# Nanobody mutations against an actinomycete oxygenase

A loop glutamate stands out at this site on an oxygenase from Actinomycetes: it meets the starting nanobody through a hydrogen bond, a nonpolar contact and a close approach of like charges. Nearby lie other acidic residues and a largely hydrophobic surface of helix and strand.

Target sequence: MFKPNVWPTEVVELRDLLTTYIEAMRRLSDDLLALFSAALTLPANPFDGLADRPTWTCNINHYPPMSSVGEPEPGQFRIGPHTDFGTVTVLDREPGAGGLQVYTDEGGWEDAPYDPDALTVNIGDLLEYWSGKRWPSGRHRVLPPQADAPEEDLVSLIYFYELNHDAQVTPLEPPIGTVAGLGPVTSADFIKTRLDAITL

Starting nanobody (VHH): DVQLVESGGGLVQAGGSLRLSCAASGFTGGDILSYWGRQAPGKGREWVSGIILNTGIAAYASSVKGRFTISRDNAKNTLYLQMNNLKPEDTALYYCAKLRFTPGVETYWGQGTQVTVSS

Backbone model:
């Protein structure tokens, strides 16, 4: 269960800027879900009106340099392999040697492409479920500080697009989806189940 | 060392325009937003305008919206403030700032550039 955004006292004067940014990311994410629906030739966007009361999480993630955290242990990551719980995650990230990797069946772990004129979008577990498993959620990780760039000090803005707690997500059936018999869920129940699974 | 150096201030008549620049150096990363503030004599600091560096998404204080435009050149690590239709109440020391997002937030700012608007 995500809590509402809280403005730290150190950035209160930036409230208008960050509010403007969050609203822009919400509108982008609304458009992305509409485009996903249109790409599948659905008669309507099933998410329309289901994200107007989110308990959003917009994170600022800081990835400190090696001088601050020391040399990584073998197999240590800034963020280990995982998938996101929600529908889409929009990342505004800095490039770097210790950056984001994604997993593909063809190439395994690969550096996520970086384009300074673009944002990175990950598909989360709830969108995977909605698509009837047609679109797998994106496995990703963040590399540790690298020996050839030990001074890297990276920051990312991360926007998690949250459906309303009571939003019902009905998975697409075959032939659009790939798995039959998935049942409807609410967004809150889906995310709670996944939160409970990682705390055990 | 992190440095922020403002330039472009001066004396201008009401209704005139100025363009401020803020050159940043010594940053190795970790900054994703920047802003302009100002301080008039005998007053506290006032937020003027901010920008998300990667996207160009910007916001403005109500007192300057429609007259001022923030922009940046990421290749030169430089922030700009185009100030049009200047008014005497815009007279202030203008400074740029960057935030470093660590546990706790650290703000870096320059020494500022003076803008004086005469009637």
């Amino acid at each position: 269960m995500f809590k509402p955004n809280v403005w730290p006292t150190e950035v209160v004067e930036l409230r208008d800027l960050l509010t403007t940014y969050i609203e822009a990311m919400r509108r982008l994410s609304d458009d992305l879900l509409a485009l996903f629906s249109a790409a599948l030739t659905l008669p309507a966007n099933p998410f329309d009106g289901l994200a107007d009361r989110p308990t959003w999480t917009c994170n600022i993630n800081h990835y400190p340099p090696m001088s601050s955290v020391g040399e990584p242990e073998p197999g240590q990551f800034r963020i280990g392999p995982h998938t996101d719980f929600g529908t889409v995650t929009v990342l505004d990230r800095e490039p770097g040697a210790g950056g984001l990797q994604v997993y593909t069946d063809e190439g395994g772990w690969e550096d996520a492409p970086y384009d300074p004129d673009a944002l990175t979008v990950n598909i989360g577990d709830l969108l995977e479920y909605w698509s009837g498993k047609r679109w797998p959620s994106g496995r990703h990780r963040v590399l540790p500080p690298q020996a050839d760039a030990p001074e890297e000090d990276l920051v990312s803005l991360i926007y998690f697009y949250e459906l309303n707690h009571d939003a019902q997500v009905t998975p697409l059936e075959p032939p659009i989806g790939t798995v039959a018999g998935l049942g409807p869920v609410t967004s809150a129940d889906f995310i709670k189940t996944r939160l409970d699974a990682i705390t055990l | 060392d992190v440095q922020l150096v403002e330039s472009g201030g001066g004396l201008v008549q009401a209704g005139g325009s100025l363009r401020l620049s803020c050159a940043a150096s010594g940053f190795t990363g970790g900054d994703i937003l920047s802003y302009w503030g100002r301080q008039a004599p005998g007053k506290g600091r006032e937020w003027v305008s901010g920008i998300i560096l990667n996207t160009g998404i910007a916001a403005y204080a109500s007192s300057v919206k429609g007259r001022f435009t923030i922009s940046r050149d990421n290749a030169k690590n430089t922030l700009y403030l185009q100030m049009n239709n200047l008014k005497p109440e815009d007279t202030a020391l203008y400074y740029c700032a960057k935030l470093r997002f660590t546990p706790g937030v650290e703000t870096y700012w320059g020494q500022g550039t003076q803008v004086t608007v005469s009637s």

All structures and binding outcomes here are computer predictions, not measurements. Residues are numbered sequentially along each chain, not by an antibody scheme. Each mutant is made from, and compared with, the best design so far, called the template.

## G29→R

Binder G29, in CDR1, only grazes target E94 and D153. How does arginine fare beside these acids?

Result: The mutant scores below the template. It cannot be placed on the target with confidence, so there are no contacts to explain the loss.

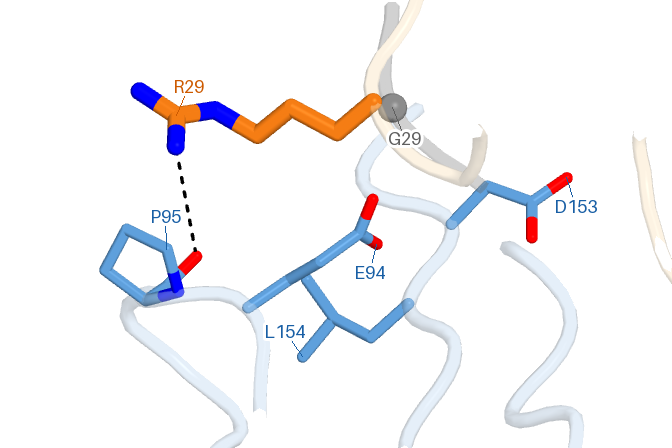
G29→R near target E94, P95, D153 and L154, with the old residue gray, the new one orange and target residues blue. In every panel, a dashed line is a polar contact in that particular model; the discussion ignores those that don't recur across predictions.

## I51→D

Binder I51, in CDR2, makes marginal contact with target L17. What follows when it becomes aspartate?

Result: Predicted binding is greatly reduced, and no reliable pose emerges. This position usually faces a nanobody's core, so a buried charge may disturb the fold that supports CDR2.

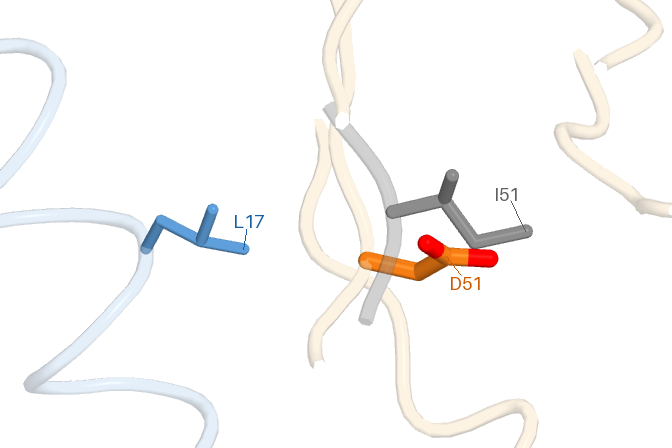
I51→D with target L17.

## G50→S

Binder G50, in CDR2, just reaches L17 on a target helix. What does a small polar side chain do here?

Result: The serine mutant is predicted to bind more weakly. Its placement is uncertain, but there may be little room for a side chain.

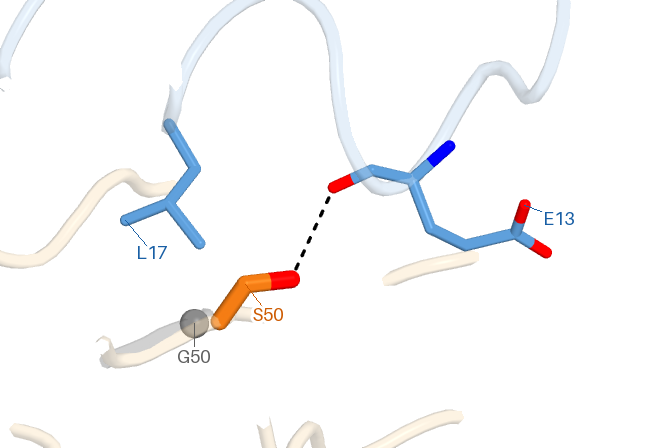
G50→S with target E13 and L17.

## D31→E

Binder D31, in CDR1, lies close to the like charge of target E94. Does lengthening it to glutamate matter?

Result: Predicted binding is essentially unchanged, and the template keeps D31. E31 still sits near E94, so any repulsion probably persists. Elsewhere, binder P103 comes to rest against target H62, with no evident benefit.

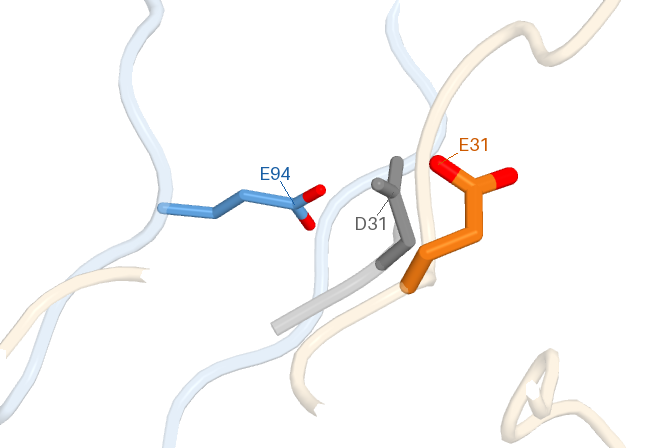
D31→E beside target E94.

## N54→R

Binder N54, in CDR2, lies against the target strand residue D92 and hydrogen-bonds to it. How does arginine compare?

Result: The mutant scores above the template and takes its place. R54 forms a salt bridge with target D92 and packs along D92 and R93. It also hydrogen-bonds to Y114 and to the backbone of R93, P116 and A118. Arginine's reach and its positive tip, rich in hydrogen-bond donors, probably suit this cluster of oxygen atoms.

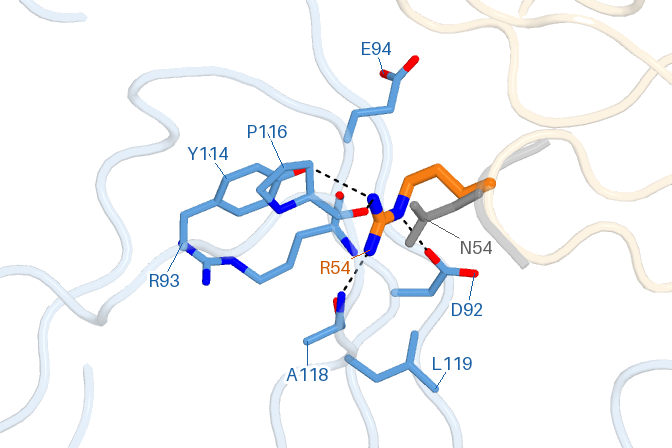
N54→R among target D92, R93, Y114, P116 and A118.

## G30→H

Binder G30, in CDR1, uses its backbone to hydrogen-bond to target E94 and to the backbone of D153. What is the effect of histidine here?

Result: Predicted binding is reduced. H30 leans on E94, but both hydrogen bonds disappear. Binder D31 and I32 lose their contacts with E94, while R54 trades packing on target R93 for Y114. The ring seems to shift CDR1 out of its close fit.

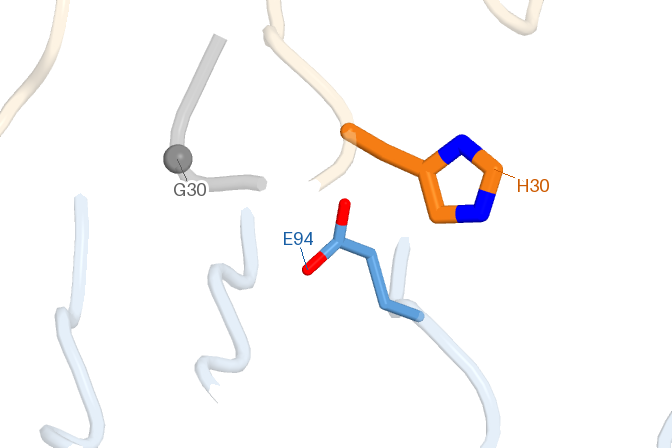
G30→H beside target E94, with the old binder laid onto the new pose.

## G30→S

The template's G30 has its backbone bonds to target E94 and D153. What happens with serine, which is much smaller than histidine?

Result: This mutant also scores below the template. S30 touches E94 and hydrogen-bonds to it, but the original backbone bonds are gone. Binder I32 no longer packs against target E94, nor R54 against R93. The loop may need a shape or closeness that glycine allows and even a small side chain hinders.

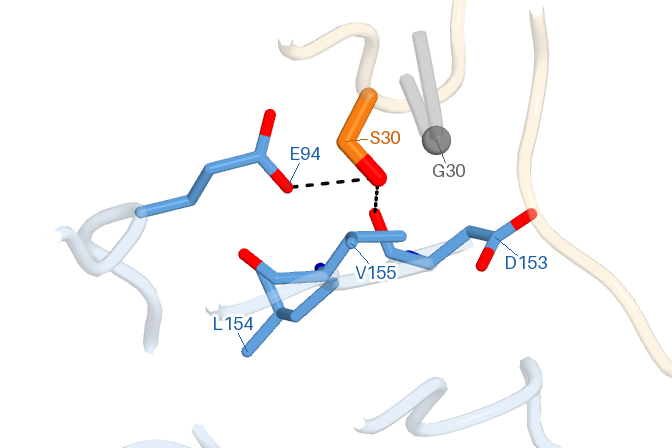
G30→S with target E94, D153, L154 and V155.

## I52→F

Binder I52, in CDR2, nestles against target L17 and Y21 on the helix and L157 on a strand. How does this patch receive phenylalanine?

Result: The mutant is predicted to bind more tightly, and F52 joins R54 in the template. The ring keeps those contacts and, in this model, also reaches target L18. It probably fills the hydrophobic space between helix and strand more completely.

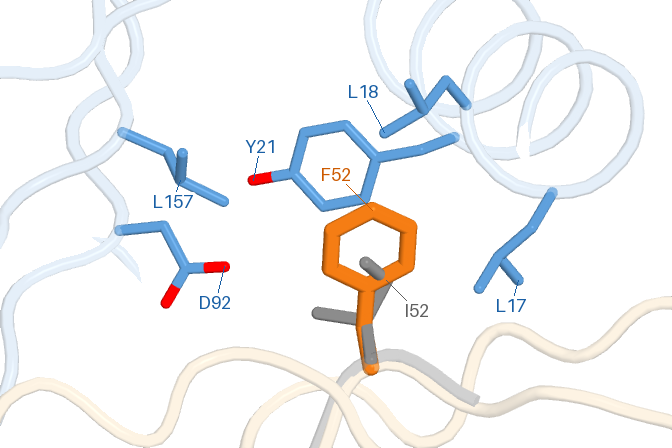
I52→F with target L17, L18, Y21 and L157.

## R54→V

Binder R54 pairs with target D92 and hydrogen-bonds to Y114 and the nearby backbone. What does a short, branched valine do in its place?

Result: The mutant scores far below the template. V54 scarcely reaches D92 and R93, and the salt bridge and hydrogen bonds vanish. Valine has neither the length nor the polar groups to replace them, which likely accounts for the drop.

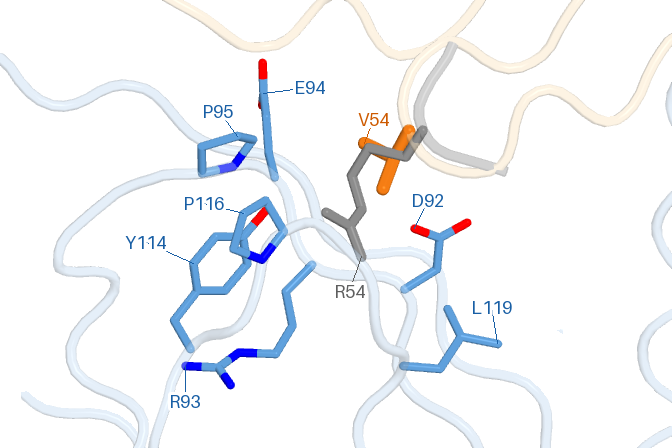
R54→V with target D92, R93, Y114 and P116.

## G30→E

In the current template, binder G30 makes a backbone hydrogen bond to target E94. How does glutamate fare at this position?

Result: Predicted binding is sharply reduced. The backbone bond is lost, and E30 presses against the like charge of E94. Binder D31 is no longer near E94, and W47 loses contact with target L14. Repulsion, added to the cost of replacing glycine, plausibly makes this loss larger than those with histidine and serine.

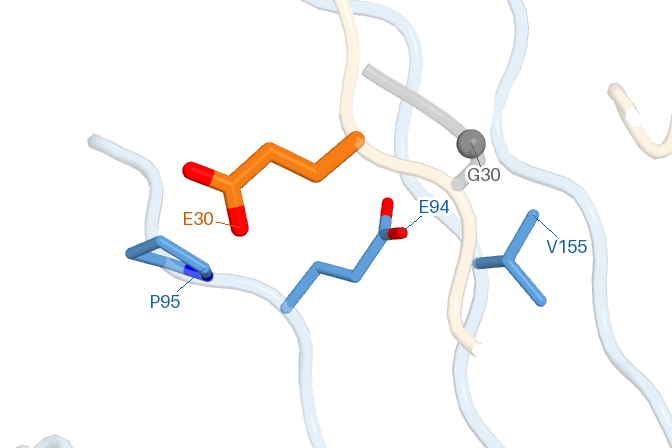
G30→E with target E94, P95 and V155.

## E106→L

Binder E106, in CDR3, has no lasting contact with the target. Does exchanging it for leucine make a difference?

Result: The mutant is predicted to bind more weakly. L106 likewise finds no steady partner, and the only contact change is that binder D31 leaves the vicinity of target E94. That does not explain the result; an effect on the shape of CDR3 is one possibility.

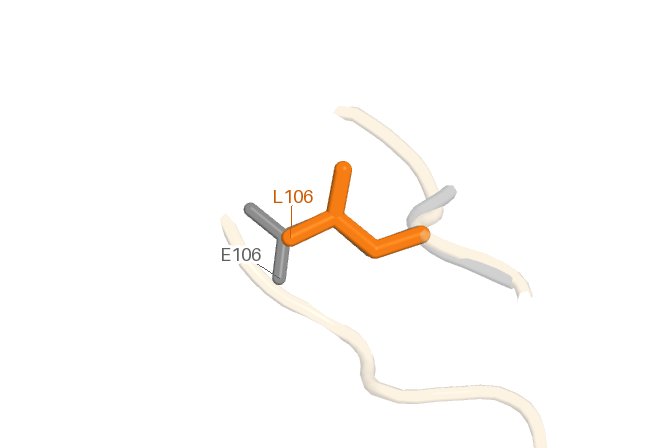
E106→L, with no target residue close enough to be drawn.

## R100→Y

Binder R100, in CDR3, forms a salt bridge with D153 in a target loop. What comes of substituting tyrosine?

Result: Y100 scores below the template. It hydrogen-bonds to D153, so the partner stays the same while the charge pairing is lost. A neutral donor appears to be worth less here than a positive side chain.

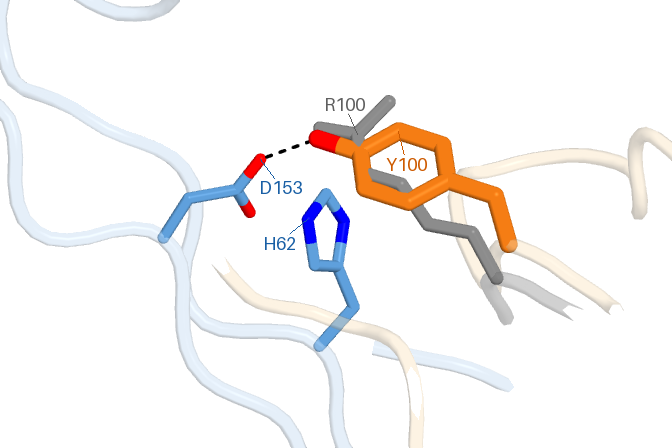
R100→Y with target H62 and D153.

## P103→D

Binder P103, in CDR3, lightly brushes target H62. What happens when its rigid ring gives way to aspartate?

Result: Predicted binding is improved, and D103 is carried forward with F52 and R54. The aspartate also only brushes H62, so the contacts leave the gain unexplained. A freer backbone or longer-range electrostatics might contribute.

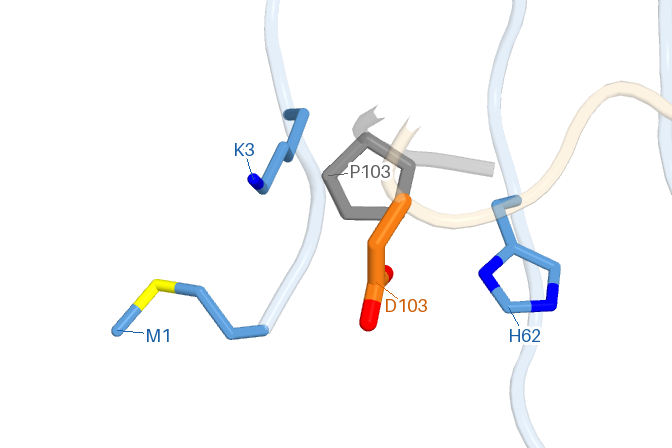
P103→D with target M1, K3 and H62.

## G50→K

Binder G50 has only a glancing contact with target L17. How does a long, charged lysine behave there?

Result: The mutant is predicted to bind much more weakly, and its position on the target is unresolved. Crowding would fit both mutations at this position, since the small serine is costly and the larger lysine more so.

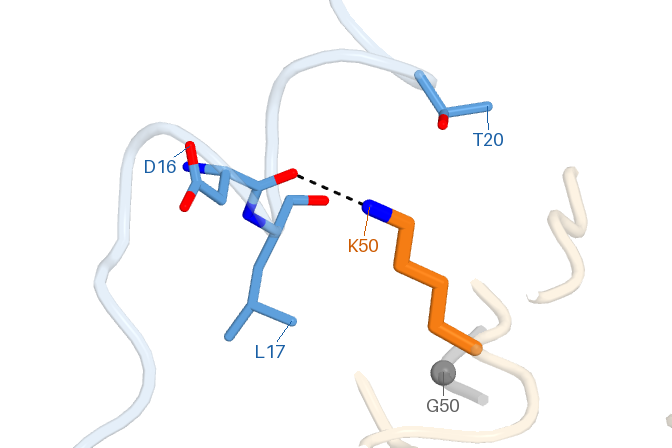
G50→K with target D16, L17 and T20.

## F52→A

In the current template, binder F52 rests on target L17, Y21 and L157. What is the effect of trimming it to alanine?

Result: Predicted binding is reduced. A52 keeps only the contact with Y21, and binder W47 gains target E13 while losing L14. With phenylalanine ahead of both isoleucine and alanine, this patch seems to reward hydrophobic bulk.

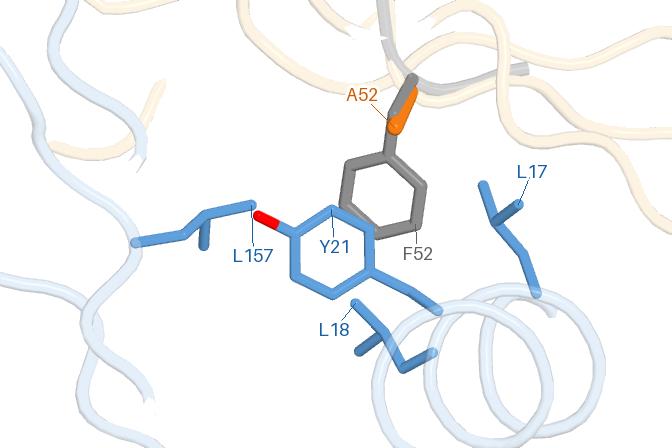
F52→A with target L17, L18, Y21 and L157.

## R54→G

Binder R54 forms a salt bridge with target D92, lies along R93, and hydrogen-bonds to Y114 and the backbone of R93, D115, P116 and A118. What follows when it becomes a flexible glycine?

Result: The mutant scores far below the template. G54 retains just a faint contact with P116. Both glycine and valine cost heavily, which points to the missing arginine network more than to the shape of either replacement.

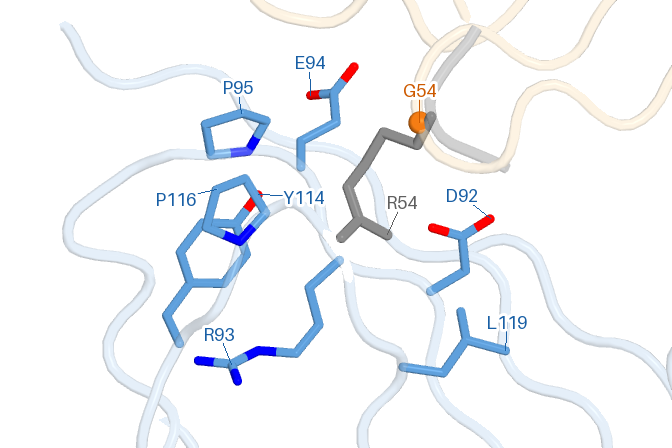
R54→G with target D92, R93, Y114 and P116.

## The final template: I52→F, N54→R and P103→D

The best design of the series carries these three mutations. It scores far above the starting nanobody, and its interface is predicted with confidence.

Final sequence: DVQLVESGGGLVQAGGSLRLSCAASGFTGGDILSYWGRQAPGKGREWVSGIFLRTGIAAYASSVKGRFTISRDNAKNTLYLQMNNLKPEDTALYYCAKLRFTDGVETYWGQGTQVTVSS

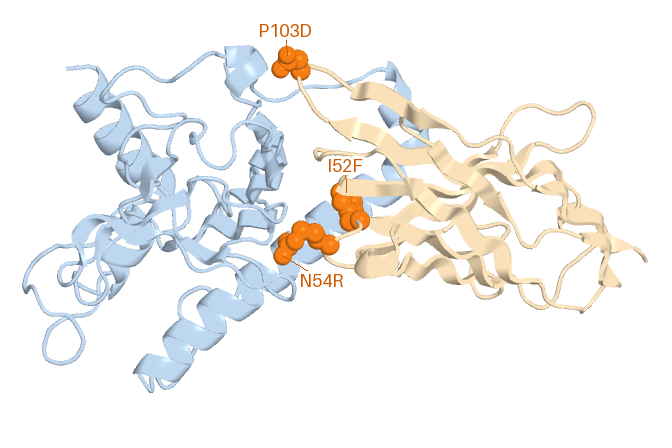
The whole final complex, with the target pale blue, the binder pale orange and the side chains of F52, R54 and D103 as orange spheres.

## What this target wants from a binder

The predictions favor a CDR2 that combines a charged anchor with hydrophobic packing. Binder position 54 does best with arginine, which pairs with target D92 and bonds to Y114 and the surrounding backbone. Position 52 prefers a large hydrophobic side chain, phenylalanine among those tried, against target L17, Y21 and L157. Binder L33, Y35, W47, I57, A59 and L99 cover more of the helical surface, while F101 and T102 meet target I60 and H62, though no mutant tests these positions.

Beside the target's acidic loop residues, the models favor glycine at binder position 30, with its backbone bonded to E94, and arginine at 100, opposite D153. They also prefer aspartate to proline at 103 and glutamate to leucine at 106, for reasons the contacts do not reveal.

The predictions argue most strongly against a short side chain at 54 and an acid at 30. They also favor keeping binder G29, G50 and I51: these residues hardly touch the target, yet every replacement tried reduces predicted binding, severely so for a charge at 50 or 51.